Engineer: A tryptophan on one of the target's helices stands out at this site, among leucines, a proline and charged side chains. The target is a VapC toxin family PIN domain ribonuclease from a Candidatus Verstraetearchaeota archaeon, and the binder is a 76-residue, two-helix miniprotein.

The target sequence is MRRVVVDSSVIVKWAIPEDFSENAVKILRDMGLGVVSLYAPTLALSEVSNVLWKYVLKGFLTSDQAKKAIDLISSIDVSYVKEDWRQLEDALAIALDESISVYDALYVVLAKELNAELVTADEKLYQYAKKRVNAFFISSYR

The starting binder is SEELFDKFKLVAMIAEFIEFLRESIAETIKKIADDDDDDDDDDIEKLEKQLKRLEKLIKKYKKAAKELKEAYKKQQ

Predicted structure:
Amino acid sequence: MRRVVVDSSVIVKWAIPEDFSENAVKILRDMGLGVVSLYAPTLALSEVSNVLWKYVLKGFLTSDQAKKAIDLISSIDVSYVKEDWRQLEDALAIALDESISVYDALYVVLAKELNAELVTADEKLYQYAKKRVNAFFISSYR
Amino acid sequence: SEELFDKFKLVAMIAEFIEFLRESIAETIKKIADDDDDDDDDDIEKLEKQLKRLEKLIKKYKKAAKELKEAYKKQQ
């Protein structure tokens, strides 16, 4: 069974139709069939919520639609991994070395520790992550 | 197993939610069309393109749900 780390850009696409949602459906199908197991840091929970909040502010969703989206997303079998200080030390080192945020580096650290693929729809994260882990932009998820 | 059935139901529920979002967009198009504003044609075209995209996505979710349901039946 392949281990796959996903970020908030992938997670949101399961409930909110946008670019690459069709690719995100395949990831969800594969998880349902037991082909992959899905992981994310607990940071992703806050990030998903913040994206939905922005969508309500922009008029793309109503408040009720955003609440339903969170409910659906919370039902998806993703293992949310609580970070510890050792992981954060590693993330800080990567962030300083690559001039990226600690938040982005945490996804890379988790993928490394799990020996997992990292799948993202964030081009910026993909470009940094592919230097260090087995990373794919979501359109290349097979 | 019960786990596989639960995943089928989840994917089916997501498909239903996407259908609800599609209906919301269709209602918006109707409201714009009733407004008698010539500038509405560009907005309607963008929203109709979005509806077509949502129809494709709904089909993919329904296909995924069907595959999970068939896998569940094989375990029976």

Analyst: Every structure and binding outcome here is computed, not measured.

Engineer: Binder Phe17, in helix 1, rests against target Lys68, Ala69 and Leu72. Tyr61, in helix 2, hydrogen-bonds to the target's Trp14 backbone and touches Val25. If I introduce F17N and Y61T, does binding go down?

Analyst: Yes, predicted binding drops, and no reliable pose emerges. Small polar side chains probably cannot cover the surface those rings did.

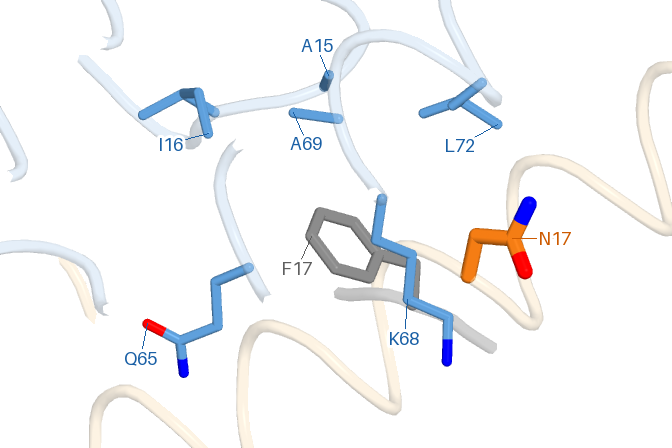
F17N near target Lys68, Ala69 and Leu72, with the old side chain gray, the new one orange and target residues blue. Each close-up shows one of several predicted models, with close polar atoms joined by dashes; the text goes by what most predictions agree on, which may be fewer bonds.

Engineer: In helix 1, Ser24 grazes target Gln65, and Ile25 has no steady partner. Is binding gained or reduced with S24T and I25T?

Analyst: Gained, by prediction, so this becomes the baseline. Thr24 still only grazes Gln65, while binder Lys7 packs against target Asp77 and Lys56 reaches target Glu22. The mutated residues' contacts don't explain the gain.

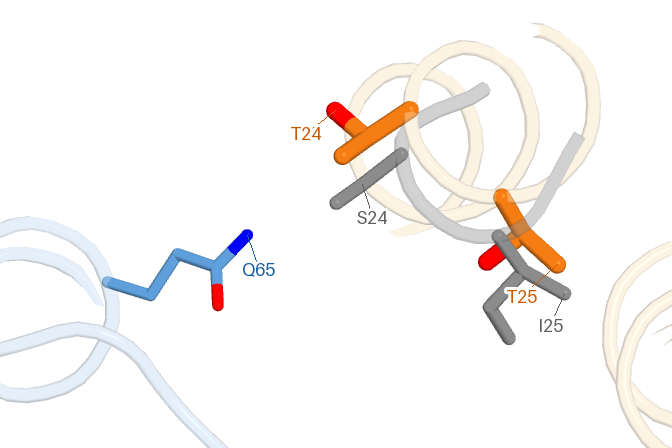
S24T and I25T with target Gln65.

Engineer: Binder Ile32 makes no lasting target contact, while Tyr61 now also touches target Leu28. Does I32L with Y61T weaken binding?

Analyst: Yes, sharply in the prediction, leaving no dependable pose. Threonine is likely too short to reach the Trp14 backbone, though I32L may contribute.

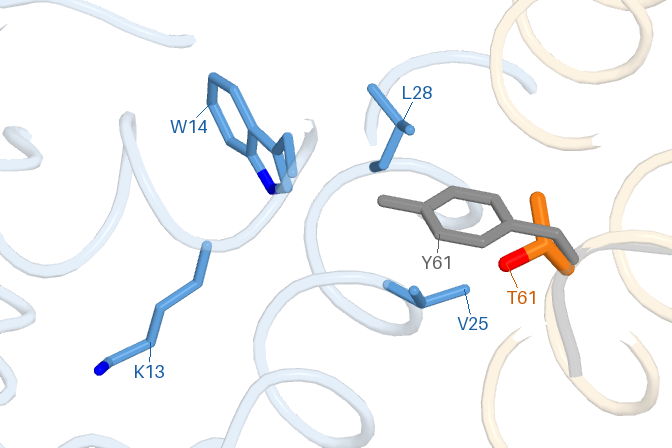
Y61T with target Trp14, Val25 and Leu28.

Engineer: Binder Leu10 lies against target Ser75 and Ile76, and Leu68 against target Gly32 and Leu33. Rate L10R, T24S, Y61H and L68E, which also alter the Gln65 and Trp14 contacts.

Analyst: Very harmful, most likely, and the model cannot place the binder. Two charges replace leucines on largely nonpolar patches, where shedding water would be costly.

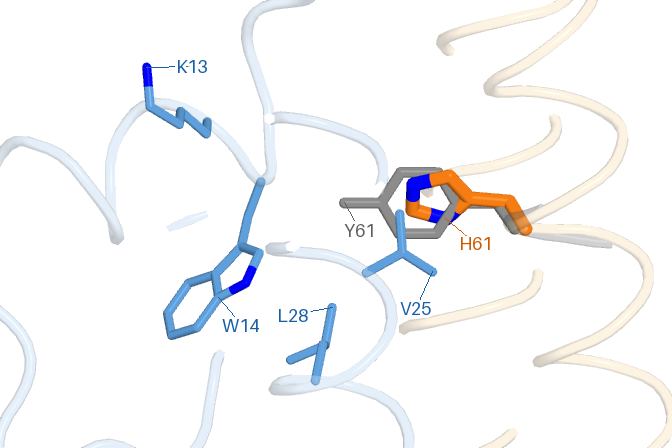
Y61H laid onto the baseline pose, near target Trp14, Val25 and Leu28.

Engineer: Binder Leu4 brushes target Gly32, Val11 now has no steady partner, Lys56 touches target Glu22, and Tyr61 bonds to Trp14. Is complex formation favoured or disfavoured by L4M, V11A, K56D and Y61F?

Analyst: Strongly disfavoured in the model, with the pose uncertain. Phenylalanine keeps the ring but lacks the hydrogen-bonding hydroxyl, and aspartate may repel Glu22. Neither effect is isolated.

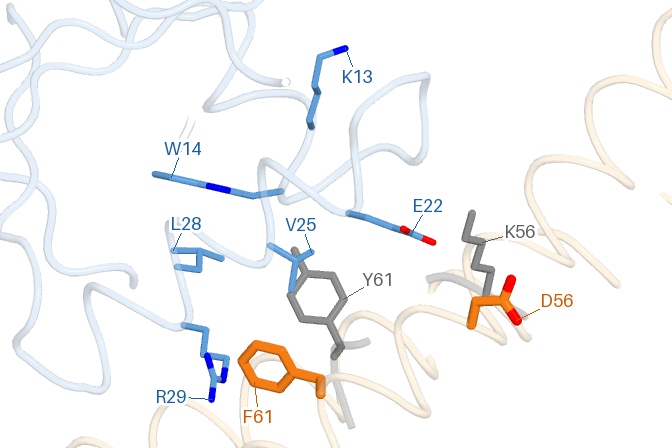
Y61F and K56D with target Trp14, Glu22 and Val25.

Engineer: In helix 2, Arg53 touches target Pro17 and Glu18 and pairs with Asp19, while Leu57 covers target Pro17, Ser21 and Glu22. If I introduce R53K and L57P, plus L10T and V11S in helix 1, does binding go down?

Analyst: Yes, it is predicted to drop, with no clear docking arrangement. Proline probably disrupts helix 2, and threonine offers target Ile76 less nonpolar surface.

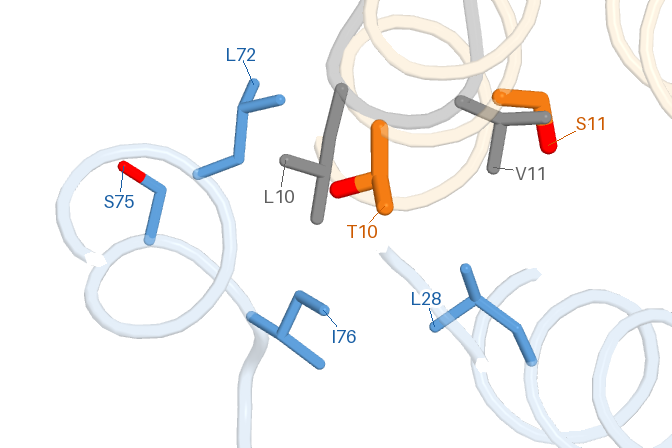
L10T and V11S laid onto the baseline pose, near target Leu28, Ser75 and Ile76.

Engineer: Back to binder Tyr61, by target Trp14, and Leu68, by target Leu33. Is binding gained or reduced with Y61R and L68H?

Analyst: Greatly reduced, as modelled, and the placement is unreliable. Arginine can donate hydrogen bonds, but probably makes a poor substitute for a ring against target Val25 and Leu28.

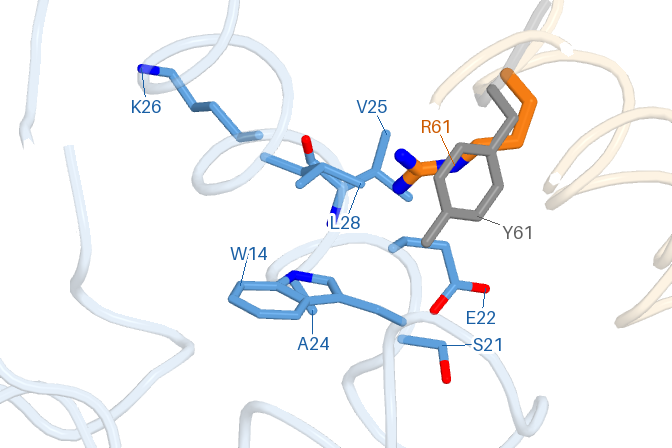
Y61R laid onto the baseline pose, near target Trp14, Val25 and Leu28.

Engineer: Binder Lys7 lies along target Met31 and Gly32 and forms a salt bridge with Asp77. Phe17 now touches target Ala15 too. Does K7E with F17L weaken binding?

Analyst: Yes, the predicted loss is large, and no pose is trustworthy. Glutamate would face Asp77 with like charge, and leucine may underfill the ring's space.

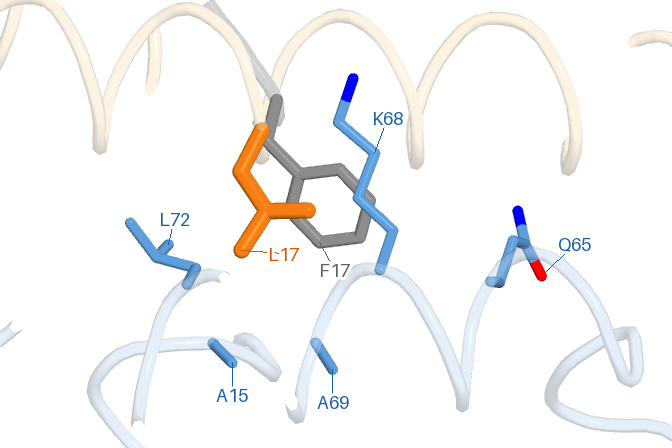
F17L with target Ala15, Lys68, Ala69 and Leu72.

Engineer: In helix 1, Met13 sits on target Leu72, and Ile14 skims target Trp14, Leu28, Leu72 and Ile76. Rate M13F and I14V.

Analyst: Harmful, most likely. Both new side chains meet Leu72, and binder Phe20 picks up target Lys68, so the contacts don't explain the predicted decline.

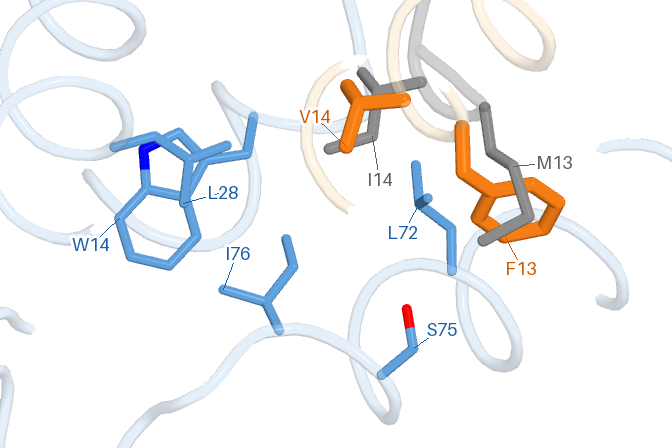
I14V and M13F with target Trp14, Leu28, Leu72 and Ile76.

Engineer: Binder Leu21 touches target Pro17 and Gln65. Is complex formation favoured or disfavoured by L21A together with V11L, R53Y and Y61A, the latter two replacing the partners of target Asp19 and Trp14?

Analyst: Heavily disfavoured in the prediction, with no settled pose. The alanines remove packing surface, and this mutant can make neither the salt bridge nor Tyr61's hydrogen bond, so several causes are plausible.

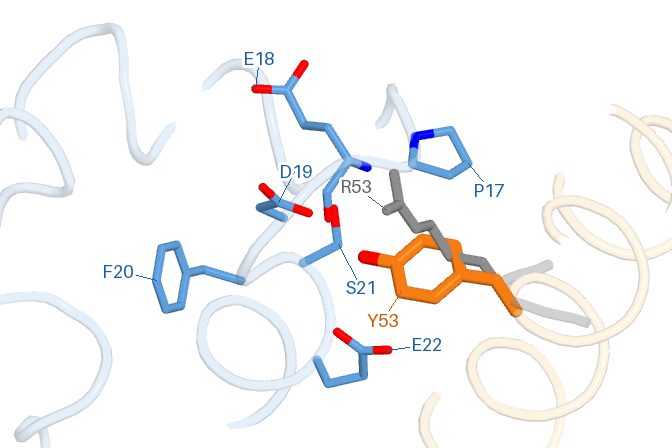
R53Y laid onto the baseline pose, near target Pro17, Glu18 and Asp19.

Engineer: Binder Ile14 and Phe17 lie near target Leu72, Leu57 by Pro17, and Leu68 by Leu33. If I introduce I14M, F17W, L57Y and L68Y, does binding go down?

Analyst: Yes, predicted binding falls steeply, and the docking is unresolved. The larger rings may crowd the interface and hold the helices away from the target.

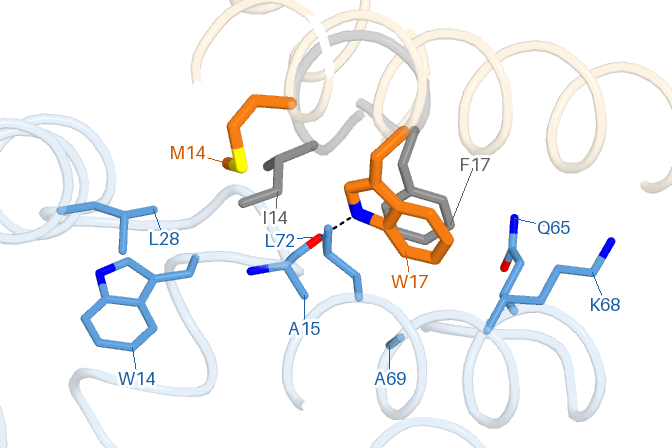
F17W and I14M with target Trp14, Ala15, Lys68 and Leu72.

Engineer: Take just binder Leu10, on target Ser75 and Ile76, and Leu68, on Gly32 and Leu33. Is binding gained or reduced with L10F and L68R?

Analyst: Much reduced, by prediction, without a credible pose. Phenylalanine is nonpolar but may be the wrong shape, and arginine brings charge to an uncharged patch.

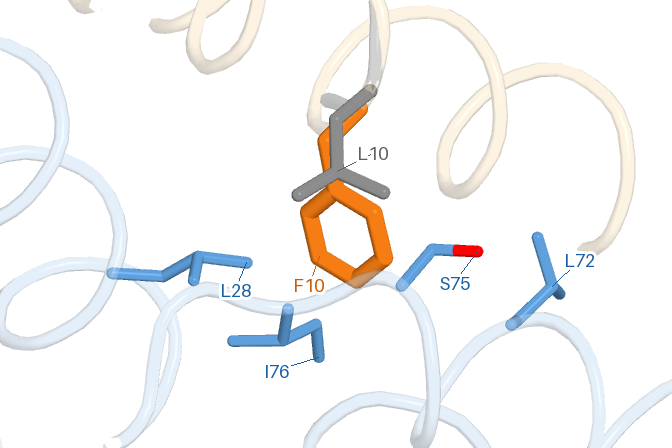
L10F laid onto the baseline pose, near target Leu72, Ser75 and Ile76.

Engineer: Binder Leu4, Gln50 and Ala71 lightly touch target Gly32, Pro17 and Leu33, respectively. Does combining L4I, Q50I and A71V with L68P, at the Leu33 contact, weaken binding?

Analyst: Yes, in the model it does, and the binder's position is uncertain. Proline is the likeliest cause, since it lacks the backbone hydrogen that helix 2 needs.

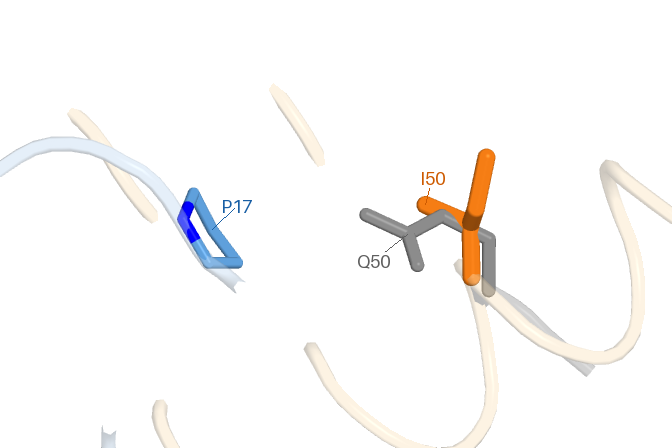
Q50I laid onto the baseline pose, beside target Pro17.

Engineer: Rate F17T and Q50M, changing the binder's ring against target Leu72 and its slight contact with Pro17.

Analyst: Very harmful, most likely, with no convincing pose. Smaller and larger replacements for Phe17 have all accompanied predicted losses, suggesting a close fit, although none comes alone.

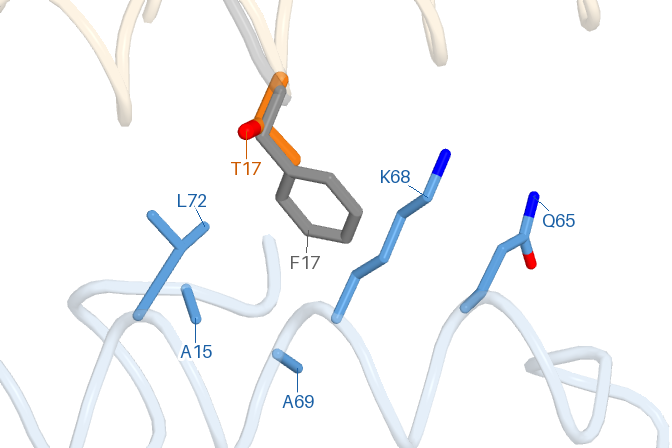
F17T laid onto the baseline pose, near target Ala15, Lys68 and Leu72.

Engineer: Binder Ile18 touches target Ala15 and Pro17. Lys7 pairs with target Asp77, and Leu21 and Gln50 also lie by Pro17. Is complex formation favoured or disfavoured by K7L, I18R, L21Y and Q50E?

Analyst: Disfavoured, as computed, and the pose shifts. Arg18 hydrogen-bonds to the backbone of target Lys13, Trp14 and Ala15 and pairs with Glu22. Tyr21 adds target Leu61 and a backbone hydrogen bond with Gln65. However, Leu7 moves to target Arg29, Gly32 and Leu33, Glu50 has no steady partner, and the salt bridges to Asp77 and Asp19 disappear. The new bonds apparently don't repay those losses.

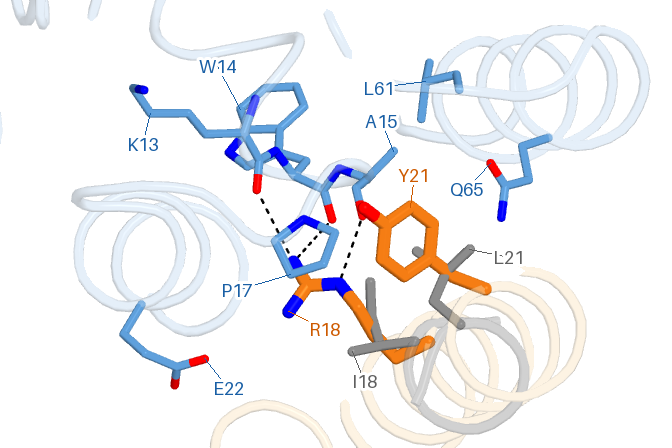
I18R and L21Y with target Lys13, Trp14, Ala15, Glu22, Leu61 and Gln65.

Engineer: Binder Leu4 skims target Gly32, Asp43 has no steady contact, Arg53 pairs with target Asp19, and Leu57 covers target Pro17. If I introduce L4I, D43F, R53F and L57M, does binding go down?

Analyst: No, predicted binding goes up, making this the baseline. Phe53 keeps target Pro17 and Glu18 without the salt bridge, Met57 keeps leucine's partners, and Ile4 and Phe43 add no contacts. Binder Phe17 gains target Ile16 and Gln65, perhaps reflecting snugger seating, but no single mutation earns the credit.

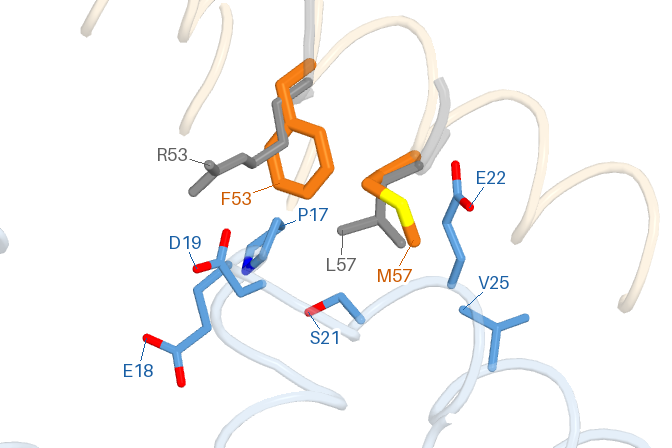
L57M and R53F with target Pro17, Glu18, Asp19, Ser21 and Glu22.

Engineer: Binder Ile4 is near target Gly32, Leu10 touches Ile76, and Phe53 and Met57 share Pro17. Is binding gained or reduced with I4L, L10E, F53Q and M57L?

Analyst: Severely reduced in the prediction, with no reliable pose. Both restored leucines were tolerated earlier, so suspicion falls on Gln53 and especially Glu10, a charge against target Ile76 and near Asp77.

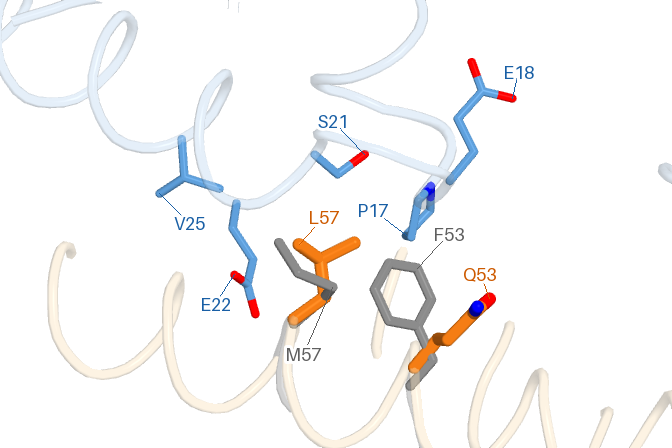
M57L and F53Q laid onto the baseline pose, near target Pro17, Glu18 and Ser21.

Engineer: In helix 2, Lys46 has no steady partner, and Phe53 rests on target Pro17 and Glu18. Does K46E with F53R weaken binding?

Analyst: No, it greatly strengthens predicted binding, and both mutations are kept. Glu46 meets target Phe60, and Arg53 regains the Asp19 salt bridge while keeping its packing. Binder Ile14, Ile18 and Leu21 gain target Ile76, Ala15 and Leu61, respectively, though Phe17 loses Ile16 and Ile18 loses Pro17. The charge pair and wider footprint probably help, but their shares can't be separated.

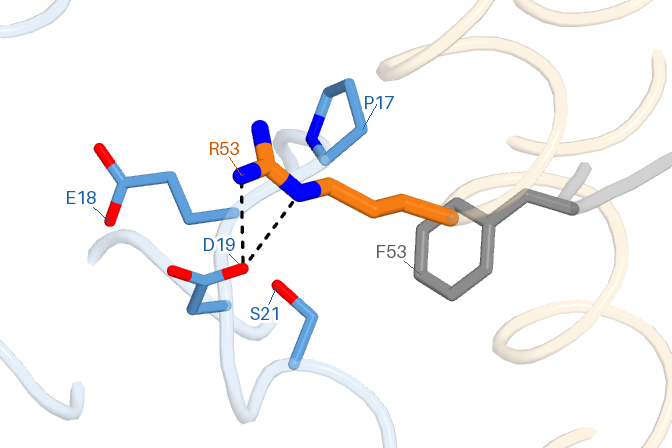
F53R with target Pro17, Glu18, Asp19 and Ser21.

Engineer: Which design is best overall?

Analyst: This one, predicted to be far better than the start, with a confidently modelled interface. It carries L4I, S24T, I25T, D43F, K46E and L57M.

Its sequence is SEEIFDKFKLVAMIAEFIEFLRETTAETIKKIADDDDDDDDDFIEELEKQLKRLEKMIKKYKKAAKELKEAYKKQQ

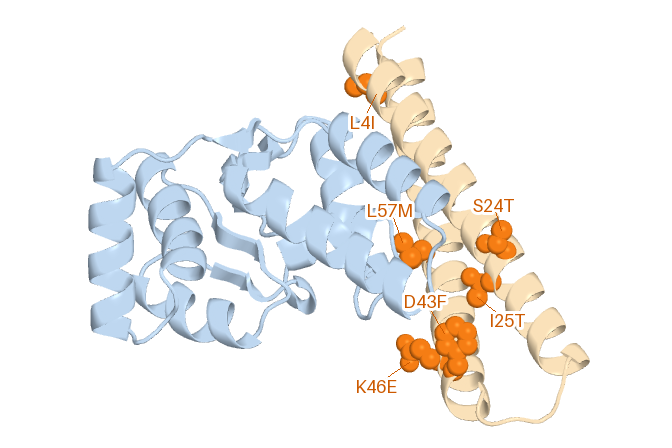
The final complex, with the target pale blue, the binder pale orange and side chains differing from the start as orange spheres.

Engineer: What does this target want from a binder?

Analyst: The predictions favour Tyr61, with its hydroxyl for the target's Trp14 backbone and its ring for Val25 and Leu28, and Phe17 against target Lys68, Ala69 and Leu72. They favour leucines at binder positions 10 and 68, facing target Ile76 and Leu33, and methionine or leucine at 57, over Pro17.

Around that core, binder Lys7, Arg53 and Glu67 pair with target Asp77, Asp19 and Arg29, though the Asp19 bridge appears dispensable. The best model also has Thr24 hydrogen-bonding to target Gln65, and Phe43, Glu46, Leu47 and Gln50 gathered around target Phe60.

The predictions argue against resizing the two key rings, putting charge on the nonpolar patches, facing target acids with acids, and placing proline in helix 2. Because the mutations come in groups, each preference remains an inference.